The target was a DUF1905 domain-containing protein from Propionibacteriales.

Target sequence: MEDFSFTAELWQWEAQTTSSWFFVSLPADLADDLRMEAGPPRGFGSIRVEVVIGSSVWKTSVFPSDGTFVLPVKKPVRVKEGIDPGDTVEVSVRPIDD

Starting antibody Fv, numbered sequentially along each chain: VH: EVQLQQSGPELVQPGASVKISCKTSGYDFAGYSVHWVKQSHGKSLEWIGGIDIPVDYISYKQSFKDKATLTVDKSSSTAYMELNSLTSEDSAVYYCATELLDYWGQGTLVTVSA VL: DILLTQSPAILSVSPGERVSFSCRASQSVNRLLHWFQQRINGSPRLLIEYATNLVSGIPSRFSGSGSGTDFTLTINSVESEDIADYYCQQNFDLPNTFGSGTKLEIK

Predicted complex (target, then binder):
């Protein structure tokens, strides 16, 4: 499967309390390419991916949002890579079969 | 033999809360998402939200963000939905369903008394 | 939110007739549109996934067509067991949404 690389800003979605989600958004044209490569998405419309940010490699999903996908970036990754909201991040995603 | 068995019907007073259970079997519960759908009598199906269990990602339709709380218990392969501050508008059948909406529970009737 | 508009609200046909259900999306959902059947007192049943793919176990008289914004479910020869409500649903973007449904009646 093809790797899809992009740069994106890490942003924080403000939940109501201290619980927050942190995302990067895929560029819309990359989202279209990802849909074509991955085949039919699942019930959330999500696509399973392997992600690379810096030295971090992990499996997760990207989820539909506002005509593209968002990729959640969990705290262990953010701490390891030293990234915070507002930072520009180089991201590589590859659709995977589970 | 994928099965989703929901808890039984609820008759409740306005202002109360209910917690509906959805016990799953026959598939790898922790590997997929689970979804909840509302159907009022004589009305269409309305997606409430879901949990993508592998990523622990929760999404709600905006109108349900303050009404519903979705949780899972991986050890028992059971999903839960709690509805709070019930009104007559919440009287409906509530379904749980698997990731592709291809397997559904039998539905749980919630009736909020006038 | 992506609005799915189903028409007509009610279809009334005789056994053996061909019937088509329409679903229109307020924006393109590519092929991420799915069709469900719900008989009285039953849970929804997935019939067609990804606009055109017949689900295993569903009778071959059911078919789906379309992509983008305009979608059709067809029953090529209606049987009495097909009396039900029919819904389209999209999972292209969140929140997932359903159409308002079309009721199939047999004369």
């Amino acid at each position: 499967m093809e790797d899809f690389s992009f740069t994106a800003e890490l942003w924080q979605w403000e939940a109501q309390t201290t619980s927050s989600w942190f995302f990067v958004s895929l560029p819309a044209d990359l989202a279209d390419d990802l849909r074509m490569e991955a085949g039919p998405p699942r019930g959330f419309g999500s696509i399973r991916v392997e992600v690379v940010i810096g030295s971090s490699v992990w499996k997760t999903s990207v989820f539909p949002s506002d005509g593209t996908f968002v990729l959640p970036v969990k705290k262990p990754v953010r701490v390891k890579e030293g990234i915070d909201p507002g930072d520009t991040v180089e991201v590589s995603v590859r659709p995977i079969d589970d | 033999e994928v099965q989703l068995q929901q808890s039984g019907p609820e008759l409740v007073q306005p202002g109360a809360s209910v917690k509906i259970s959805c016990k799953t079997s026959g598939y790898d519960f922790a590997g997929y998402s689970v979804h909840w759908v509302k159907q009022s009598h004589g009305k269409s199906l309305e997606w409430i939200g879901g949990i993508d269990i592998p990523v622990d990602y929760i999404s709600y339709k905006q109108s349900f963000k303050d009404k519903a709380t979705l949780t899972v218990d991986k050890s028992s392969s059971t999903a839960y939905m709690e509805l709070n501050s019930l009104t007559s508008e919440d009287s409906a059948v509530y379904y749980c369903a698997t990731e592709l909406l291809d397997y559904w529970g039998q539905g749980t009737l919630v009736t909020v008394s006038a | 939110d992506i609005l799915l508009t189903q028409s007509p609200a009610i279809l009334s046909v005789s056994p053996g007739e061909r019937v088509s259900f329409s679903c229109r999306a307020s924006q393109s959902v590519n092929r991420l549109l799915h069709w469900f059947q719900q008989r009285i007192n039953g849970s929804p049943r997935l019939l067609i996934e990804y606009a055109t793919n017949l689900v295993s176990g569903i009778p071959s008289r059911f078919s789906g067509s379309g992509s983008g914004t305009d979608f059709t479910l067809t029953i090529n020869s209606v049987e009495s067991e097909d009396i039900a409500d029919y819904y389209c649903q999209q999972n292209f973007d969140l929140p997932n949404t359903f159409g308002s449904g079309t009721k199939l009646e047999i004369k």

All structures were computer models, and all effects on binding were predicted from them, not measured.

The first trial combined heavy-chain E99D in CDR-H3 with light-chain F92W in CDR-L3. E99 had packed against target R42, formed a salt bridge with it and made a backbone-to-backbone hydrogen bond with G43, while F92 had rested against target R35. The variant was predicted to be a much stronger binder than the starting design and became the incumbent. D99 gave up the R42 contacts but still hydrogen-bonded to the G43 backbone, W92 stayed on R35, and light-chain N91 lost its packing on target G45. The larger indole may have covered the arginine better, or the shorter acid may have fitted the loop more easily, but neither mutation was tested alone.

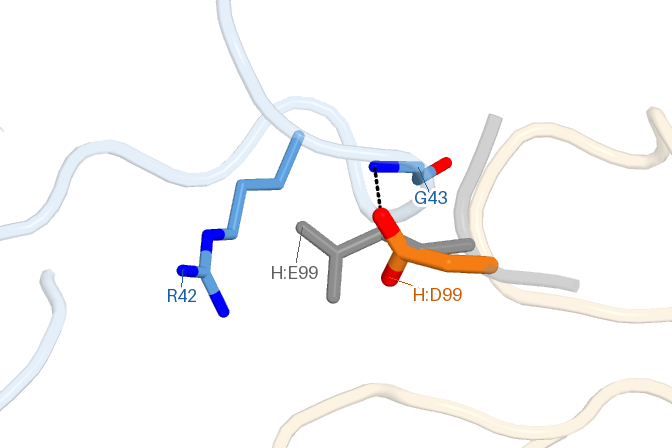
Heavy-chain E99D beside target R42 and G43, with the old side chain in gray, the new one in orange and target residues in blue. Here and below, any dashes link polar atoms that lie close in one sampled model; the discussion ignores those that don't recur across predictions.

The second trial made light-chain N91V in CDR-L3, where the asparagine had hydrogen-bonded to the backbone of target R42 and G43. Modelled with the target, the variant appeared to be a far weaker binder than the incumbent. It had no reliable placement, so its contacts could not be read. Valine has no polar side-chain atoms, and probably left the loop's backbone without a needed partner.

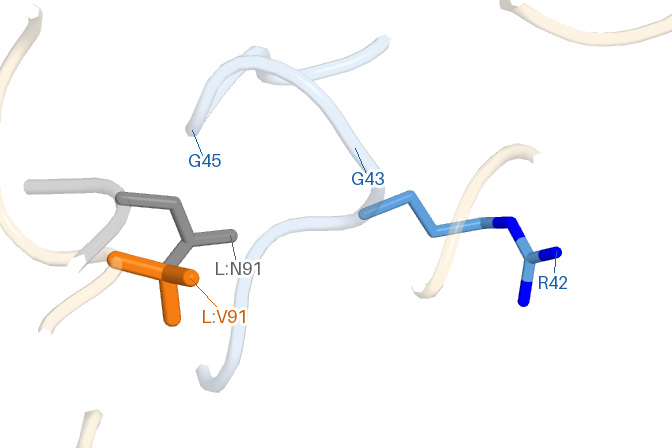
Light-chain N91V with target R42, G43 and G45.

The third trial paired heavy-chain L100Y in CDR-H3 with light-chain D93P in CDR-L3. L100 had packed against target G43, and D93 had grazed the target stretch from P64 to G67. Carrying both, the binder was expected to attach much less firmly, and they were dropped. The model settled on no dependable complex. Tyrosine could have crowded the target loop, or proline could have distorted CDR-L3.

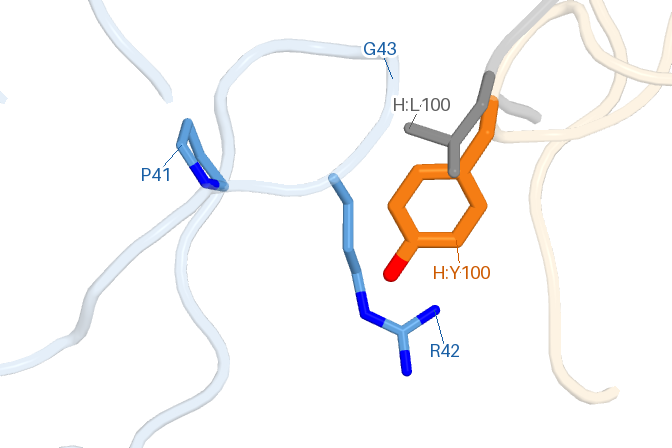
Heavy-chain L100Y with target P41, R42 and G43.

The fourth trial made light-chain Y50R in CDR-L2. The tyrosine had lain against target P40 and hydrogen-bonded to the backbone of P41. The result was a predicted gain in affinity, and this variant became the incumbent. R50 kept the P40 packing without the hydrogen bond, so the contacts did not explain the gain. A long-range attraction to the target, which is acidic overall, was one possibility.

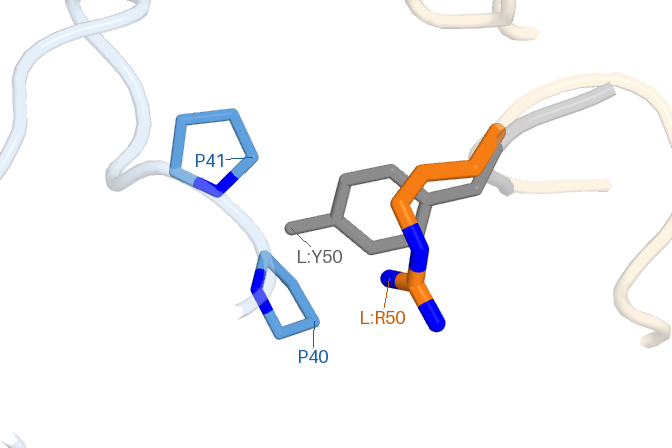
Light-chain Y50R with target P40 and P41.

The fifth trial introduced heavy-chain G50E and Y57R, both in CDR-H2. G50 had only brushed target F44, whereas Y57 had packed against target W21, F23 and F63. Relative to the incumbent, the pair made the predicted interaction far weaker. No trustworthy binding mode emerged. Both mutations brought charge to an aromatic surface, where shedding water would probably be costly, and either could have been responsible.

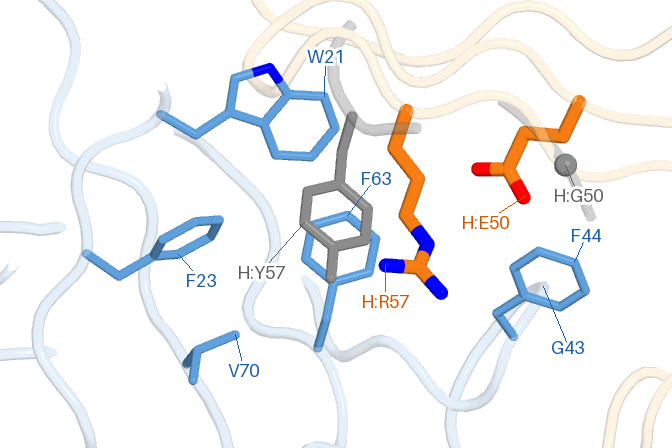
Heavy-chain Y57R and G50E with target W21, F23, G43, F44, F63 and V70.

The sixth trial made light-chain L32Y in CDR-L1, at a leucine that sat against target P41. This variant was computed to be a weaker binder than the incumbent and was set aside. Y32 still packed on P41, leaving no obvious cause in the contacts. Aromatic rings often stack well on proline, but here the smaller leucine may have fitted better.

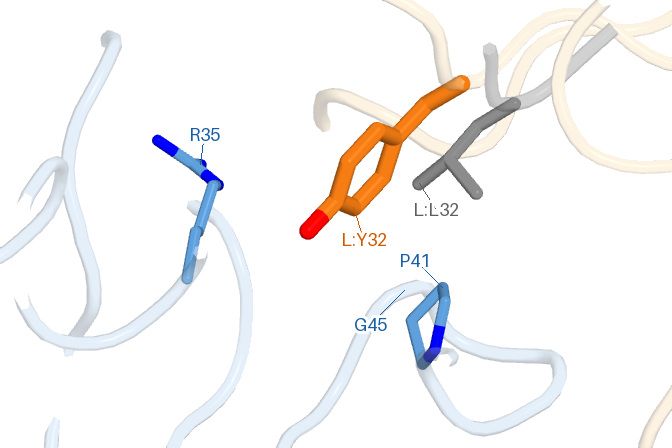
Light-chain L32Y with target R35, P41 and G45.

The seventh trial combined heavy-chain G50F and D52P in CDR-H2. G50 had been in marginal contact with target F44, and D52 had packed against F44 and F63. In the modelled complex, the variant seemed a much weaker binder. Its position on the target was uncertain. A phenyl ring may have taken space that F44 needed, or proline may have bent CDR-H2 out of shape.

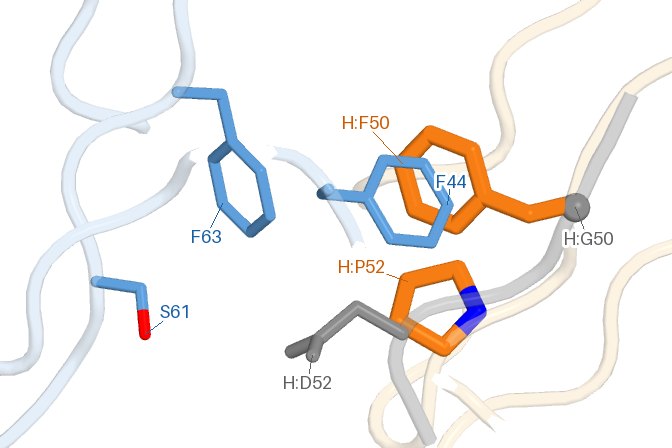
Heavy-chain D52P and G50F, laid onto the earlier design's pose, with target F44, S61 and F63.

The eighth trial joined heavy-chain G31K in CDR-H1 to light-chain L94A in CDR-L3. G31 had hydrogen-bonded through its backbone to target R42, and L94 had packed against target F44. With these mutations the binder was predicted to attach more firmly, and both passed into the new incumbent. K31 kept the backbone bond, while A94 left F44 and only skimmed target P64. Elsewhere, heavy-chain S59 came to pack on F44 and heavy-chain L100 on R42. Trimming the leucine may have let the target loop settle toward the heavy chain, although the lysine's share of the gain could not be separated.

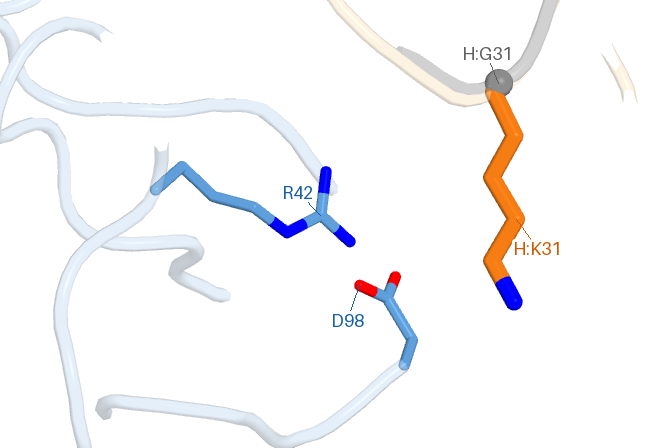
Heavy-chain G31K with target R42 and D98.

The ninth trial made heavy-chain Y57I, at the CDR-H2 tyrosine that lay against target W21, F23, F44 and F63. A large loss of affinity was predicted, and the incumbent stayed. The variant could not be placed with confidence. Hydrophobicity alone seemed insufficient here, probably because a short, branched side chain could not span the aromatic cluster as a flat ring did.

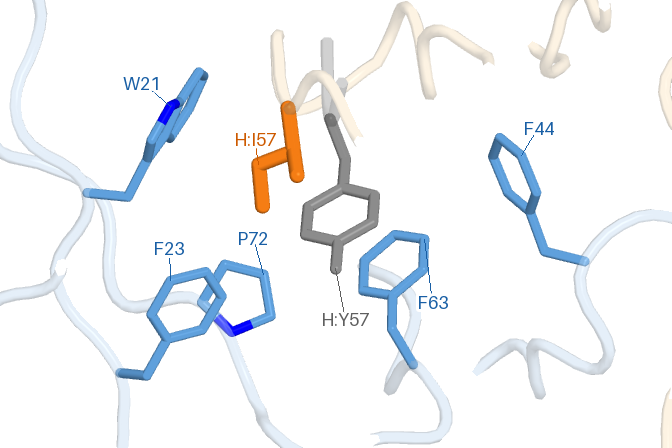
Heavy-chain Y57I with target W21, F23, F44, F63 and P72.

The tenth trial combined the light-chain reversion R50Y with light-chain N91V. R50 had packed on target P40, and N91 had hydrogen-bonded to the backbone of target G43 and packed on G45. Compared with the incumbent, the modelled interaction was far weaker. Y50 touched both P40 and P41, and heavy-chain D99 gained packing on R42 and a backbone-to-backbone bond with G43. V91, however, lost the hydrogen bond and scarcely reached G45. Judging by the second and fourth trials, both mutations probably hurt, the valine more so.

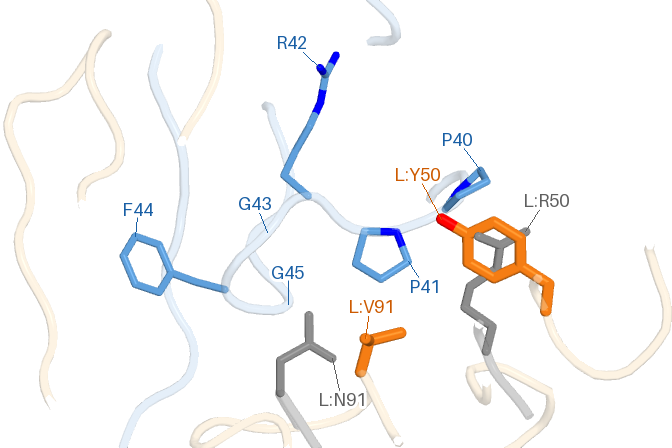
Light-chain N91V and R50Y with target P40 through G45.

The eleventh trial paired heavy-chain Y57I with light-chain N53Q in CDR-L2. Y57 had contacted the target's aromatic cluster, while N53 had no lasting contact with the target. The variant was predicted to be a far weaker binder than the incumbent. It yielded no reliable structure of the complex. Y57I had done the same by itself, so little could be learned about the glutamine.

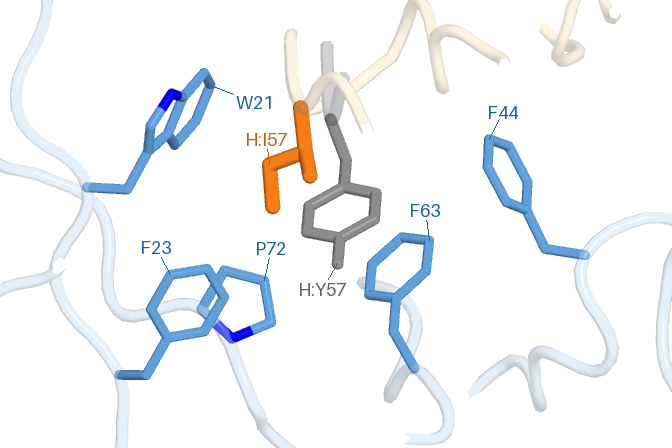
Heavy-chain Y57I among target W21, F23, F44, F63 and P72.

The twelfth trial combined light-chain L32Y and N91V. L32 had packed on target P41, and N91 had engaged target G43 and G45. Modelled in complex, this variant looked much weaker as a binder. Y32 remained on P41, V91 only brushed the two glycines, and light-chain N96 picked up a hydrogen bond to the G43 backbone. That substitute bond apparently did not offset two mutations that had each been unfavorable alone.

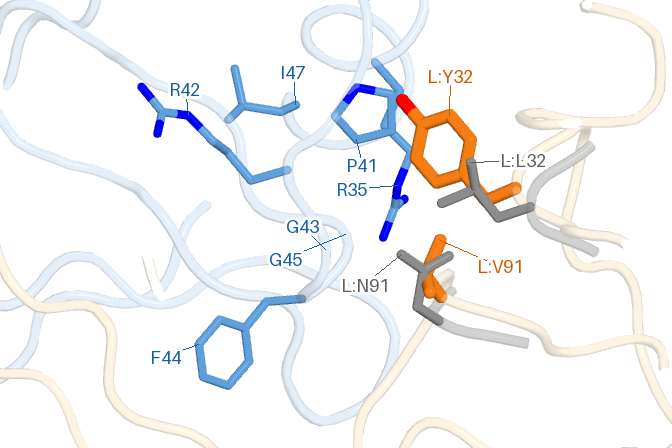
Light-chain N91V and L32Y with target R35, P41 through G45, and I47.

The thirteenth trial put heavy-chain Y57I together with light-chain R50Y, replacing the residues that lay on the target's aromatic cluster and on target P40, respectively. Carrying the pair, the binder was expected to hold the target far less firmly. The model found no convincing arrangement. Earlier designs had docked with light-chain Y50, so the isoleucine was the likelier cause.

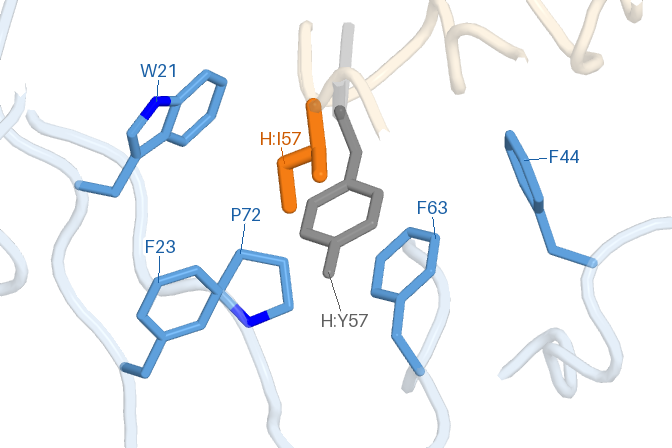
Heavy-chain Y57I beside target W21, F23, F44, F63 and P72.

The fourteenth trial made light-chain N91V alone in the current incumbent, where the asparagine bonded to the backbone of target G43 and packed on G45. Predicted affinity fell sharply. V91 made only glancing contact with target F44 and G45, while light-chain N96 gained packing on F44. With no other mutation involved, this supported the inference that the glycine-rich loop needed a polar partner at this position.

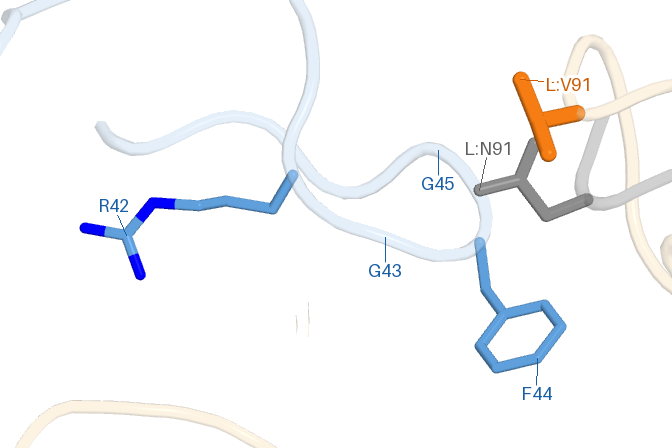
Light-chain N91V with target R42, G43, F44 and G45.

The fifteenth trial combined heavy-chain Y57I with light-chain N96P in CDR-L3. Y57 had packed against target W21, F23, F44 and F63, and N96 had lightly touched target G43. Relative to the incumbent, the computed interaction was much weaker. The binding geometry was again unresolved. Losing the tyrosine was enough to account for this, which left the proline's own effect unknown.

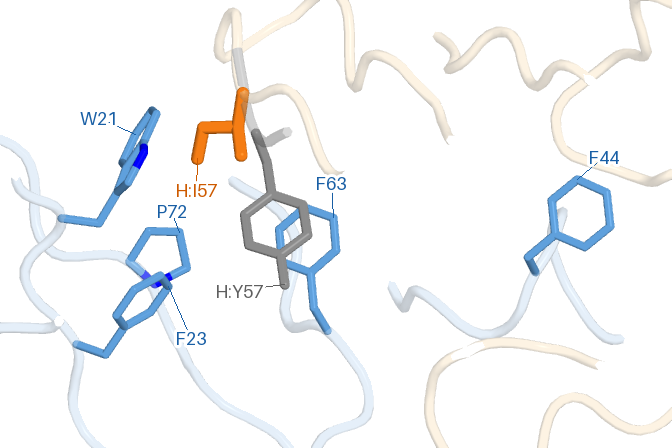
Heavy-chain Y57I and the target residues W21, F23, F44, F63 and P72.

The sixteenth trial made heavy-chain K31R and Y32F in CDR-H1. K31 had bonded through its backbone to target R42, and Y32 had packed against the same arginine. The variant was about equal to the incumbent in predicted binding and was not kept. Both contacts survived. R31 added a hydrogen bond to the backbone of target D98 but also brought its positive charge close to R42, and these effects may have cancelled. The packing of F32 suggested that the ring mattered more than the hydroxyl.

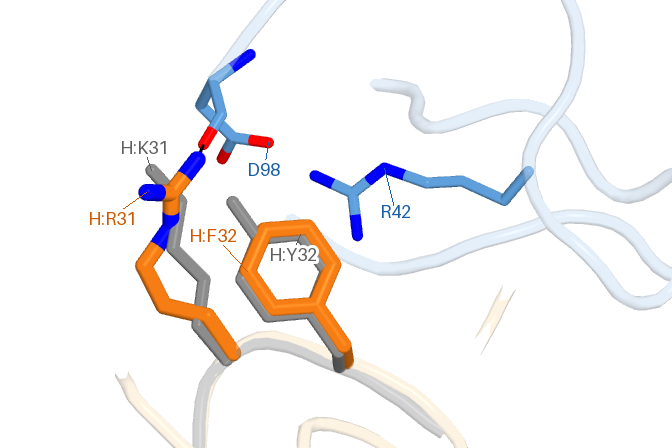
Heavy-chain K31R and Y32F with target R42 and D98.

The seventeenth trial made heavy-chain I58T in CDR-H2, at a residue that only skirted target W21. Modelled with the target, the variant seemed about as good a binder as the incumbent, which was retained. T58 had the same faint contact, so this side chain probably contributed little to the interface.

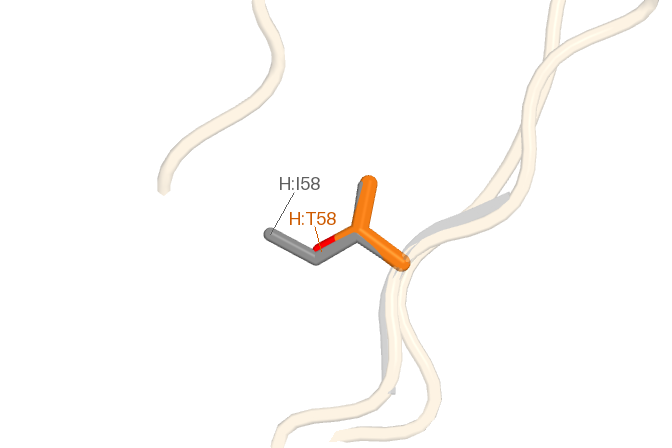
Heavy-chain I58T, with no target residue close enough to be drawn.

The eighteenth trial combined heavy-chain D99L with light-chain D93Q. D99 had hydrogen-bonded to the backbone of target G43, and D93 to the backbone of target S65, D66 and G67. With both mutations, the binder was predicted to attach far less firmly. No credible complex was obtained. Leucine's side chain cannot hydrogen-bond, and glutamine is longer than aspartate and uncharged, so either could have broken a backbone anchor.

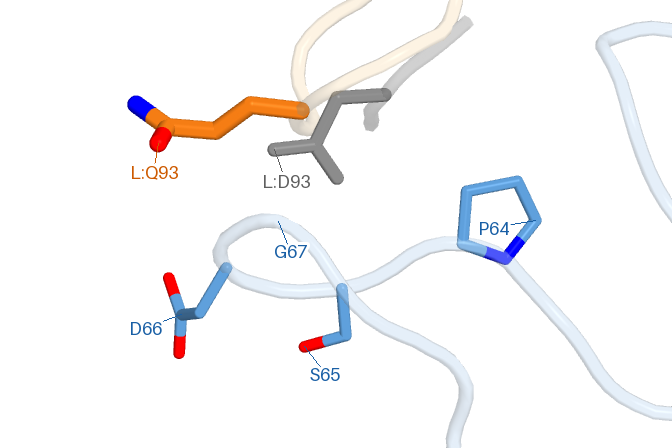
Light-chain D93Q with target P64, S65, D66 and G67.

The best design was therefore the incumbent from the eighth trial, carrying heavy-chain G31K and E99D and light-chain Y50R, F92W and L94A. It was predicted to bind far more strongly than the starting design, with a confidently modelled interface.

Final sequence: VH: EVQLQQSGPELVQPGASVKISCKTSGYDFAKYSVHWVKQSHGKSLEWIGGIDIPVDYISYKQSFKDKATLTVDKSSSTAYMELNSLTSEDSAVYYCATDLLDYWGQGTLVTVSA VL: DILLTQSPAILSVSPGERVSFSCRASQSVNRLLHWFQQRINGSPRLLIERATNLVSGIPSRFSGSGSGTDFTLTINSVESEDIADYYCQQNWDAPNTFGSGTKLEIK

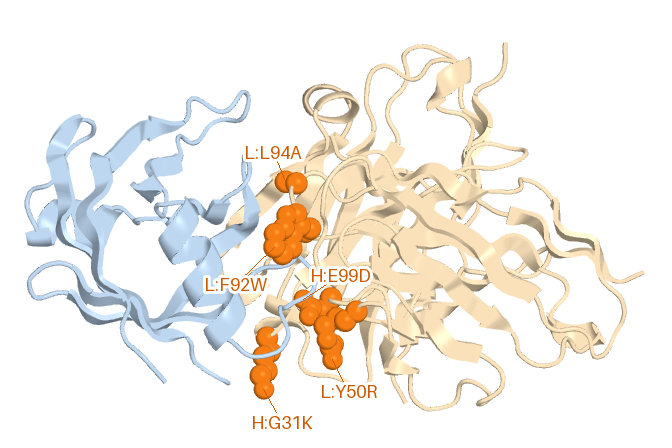
The whole final complex, with the target in pale blue, the binder in pale orange and the side chains that differ from the start as orange spheres.

Overall, the predictions favored a binder that enclosed the target's P40 to G45 loop and covered the adjoining aromatic cluster. Target F44 was central, surrounded by heavy-chain S33, H35, W47, D52, Y57 and S59. The clearest preferences were for heavy-chain Y57, whose ring also lay on target W21, F23 and F63, and for light-chain N91, whose amide suited the exposed backbone at target G43. Short polar side chains also appeared to suit the other backbone anchors, heavy-chain D99 at target G43 and light-chain D93 at target S65 to G67, though these were changed only in pairs.

Around that core, the models preferred light-chain arginine 50 at target P40 and leucine 32 at P41 over tyrosine at either position. Light-chain W92 on target R35, a small light-chain residue 94 and heavy-chain K31 belonged to favorable pairs, without individual proof. Heavy-chain positions 31, 32 and 58 tolerated the modest changes tried, and a salt bridge from heavy-chain 99 to target R42 was not required. The predictions argued most firmly against branched aliphatic replacements for heavy-chain Y57 and light-chain N91. On evidence from paired mutations only, they also discouraged bulk or charge at heavy-chain G50, a larger ring in place of heavy-chain L100, and new prolines in CDR-H2 or CDR-L3.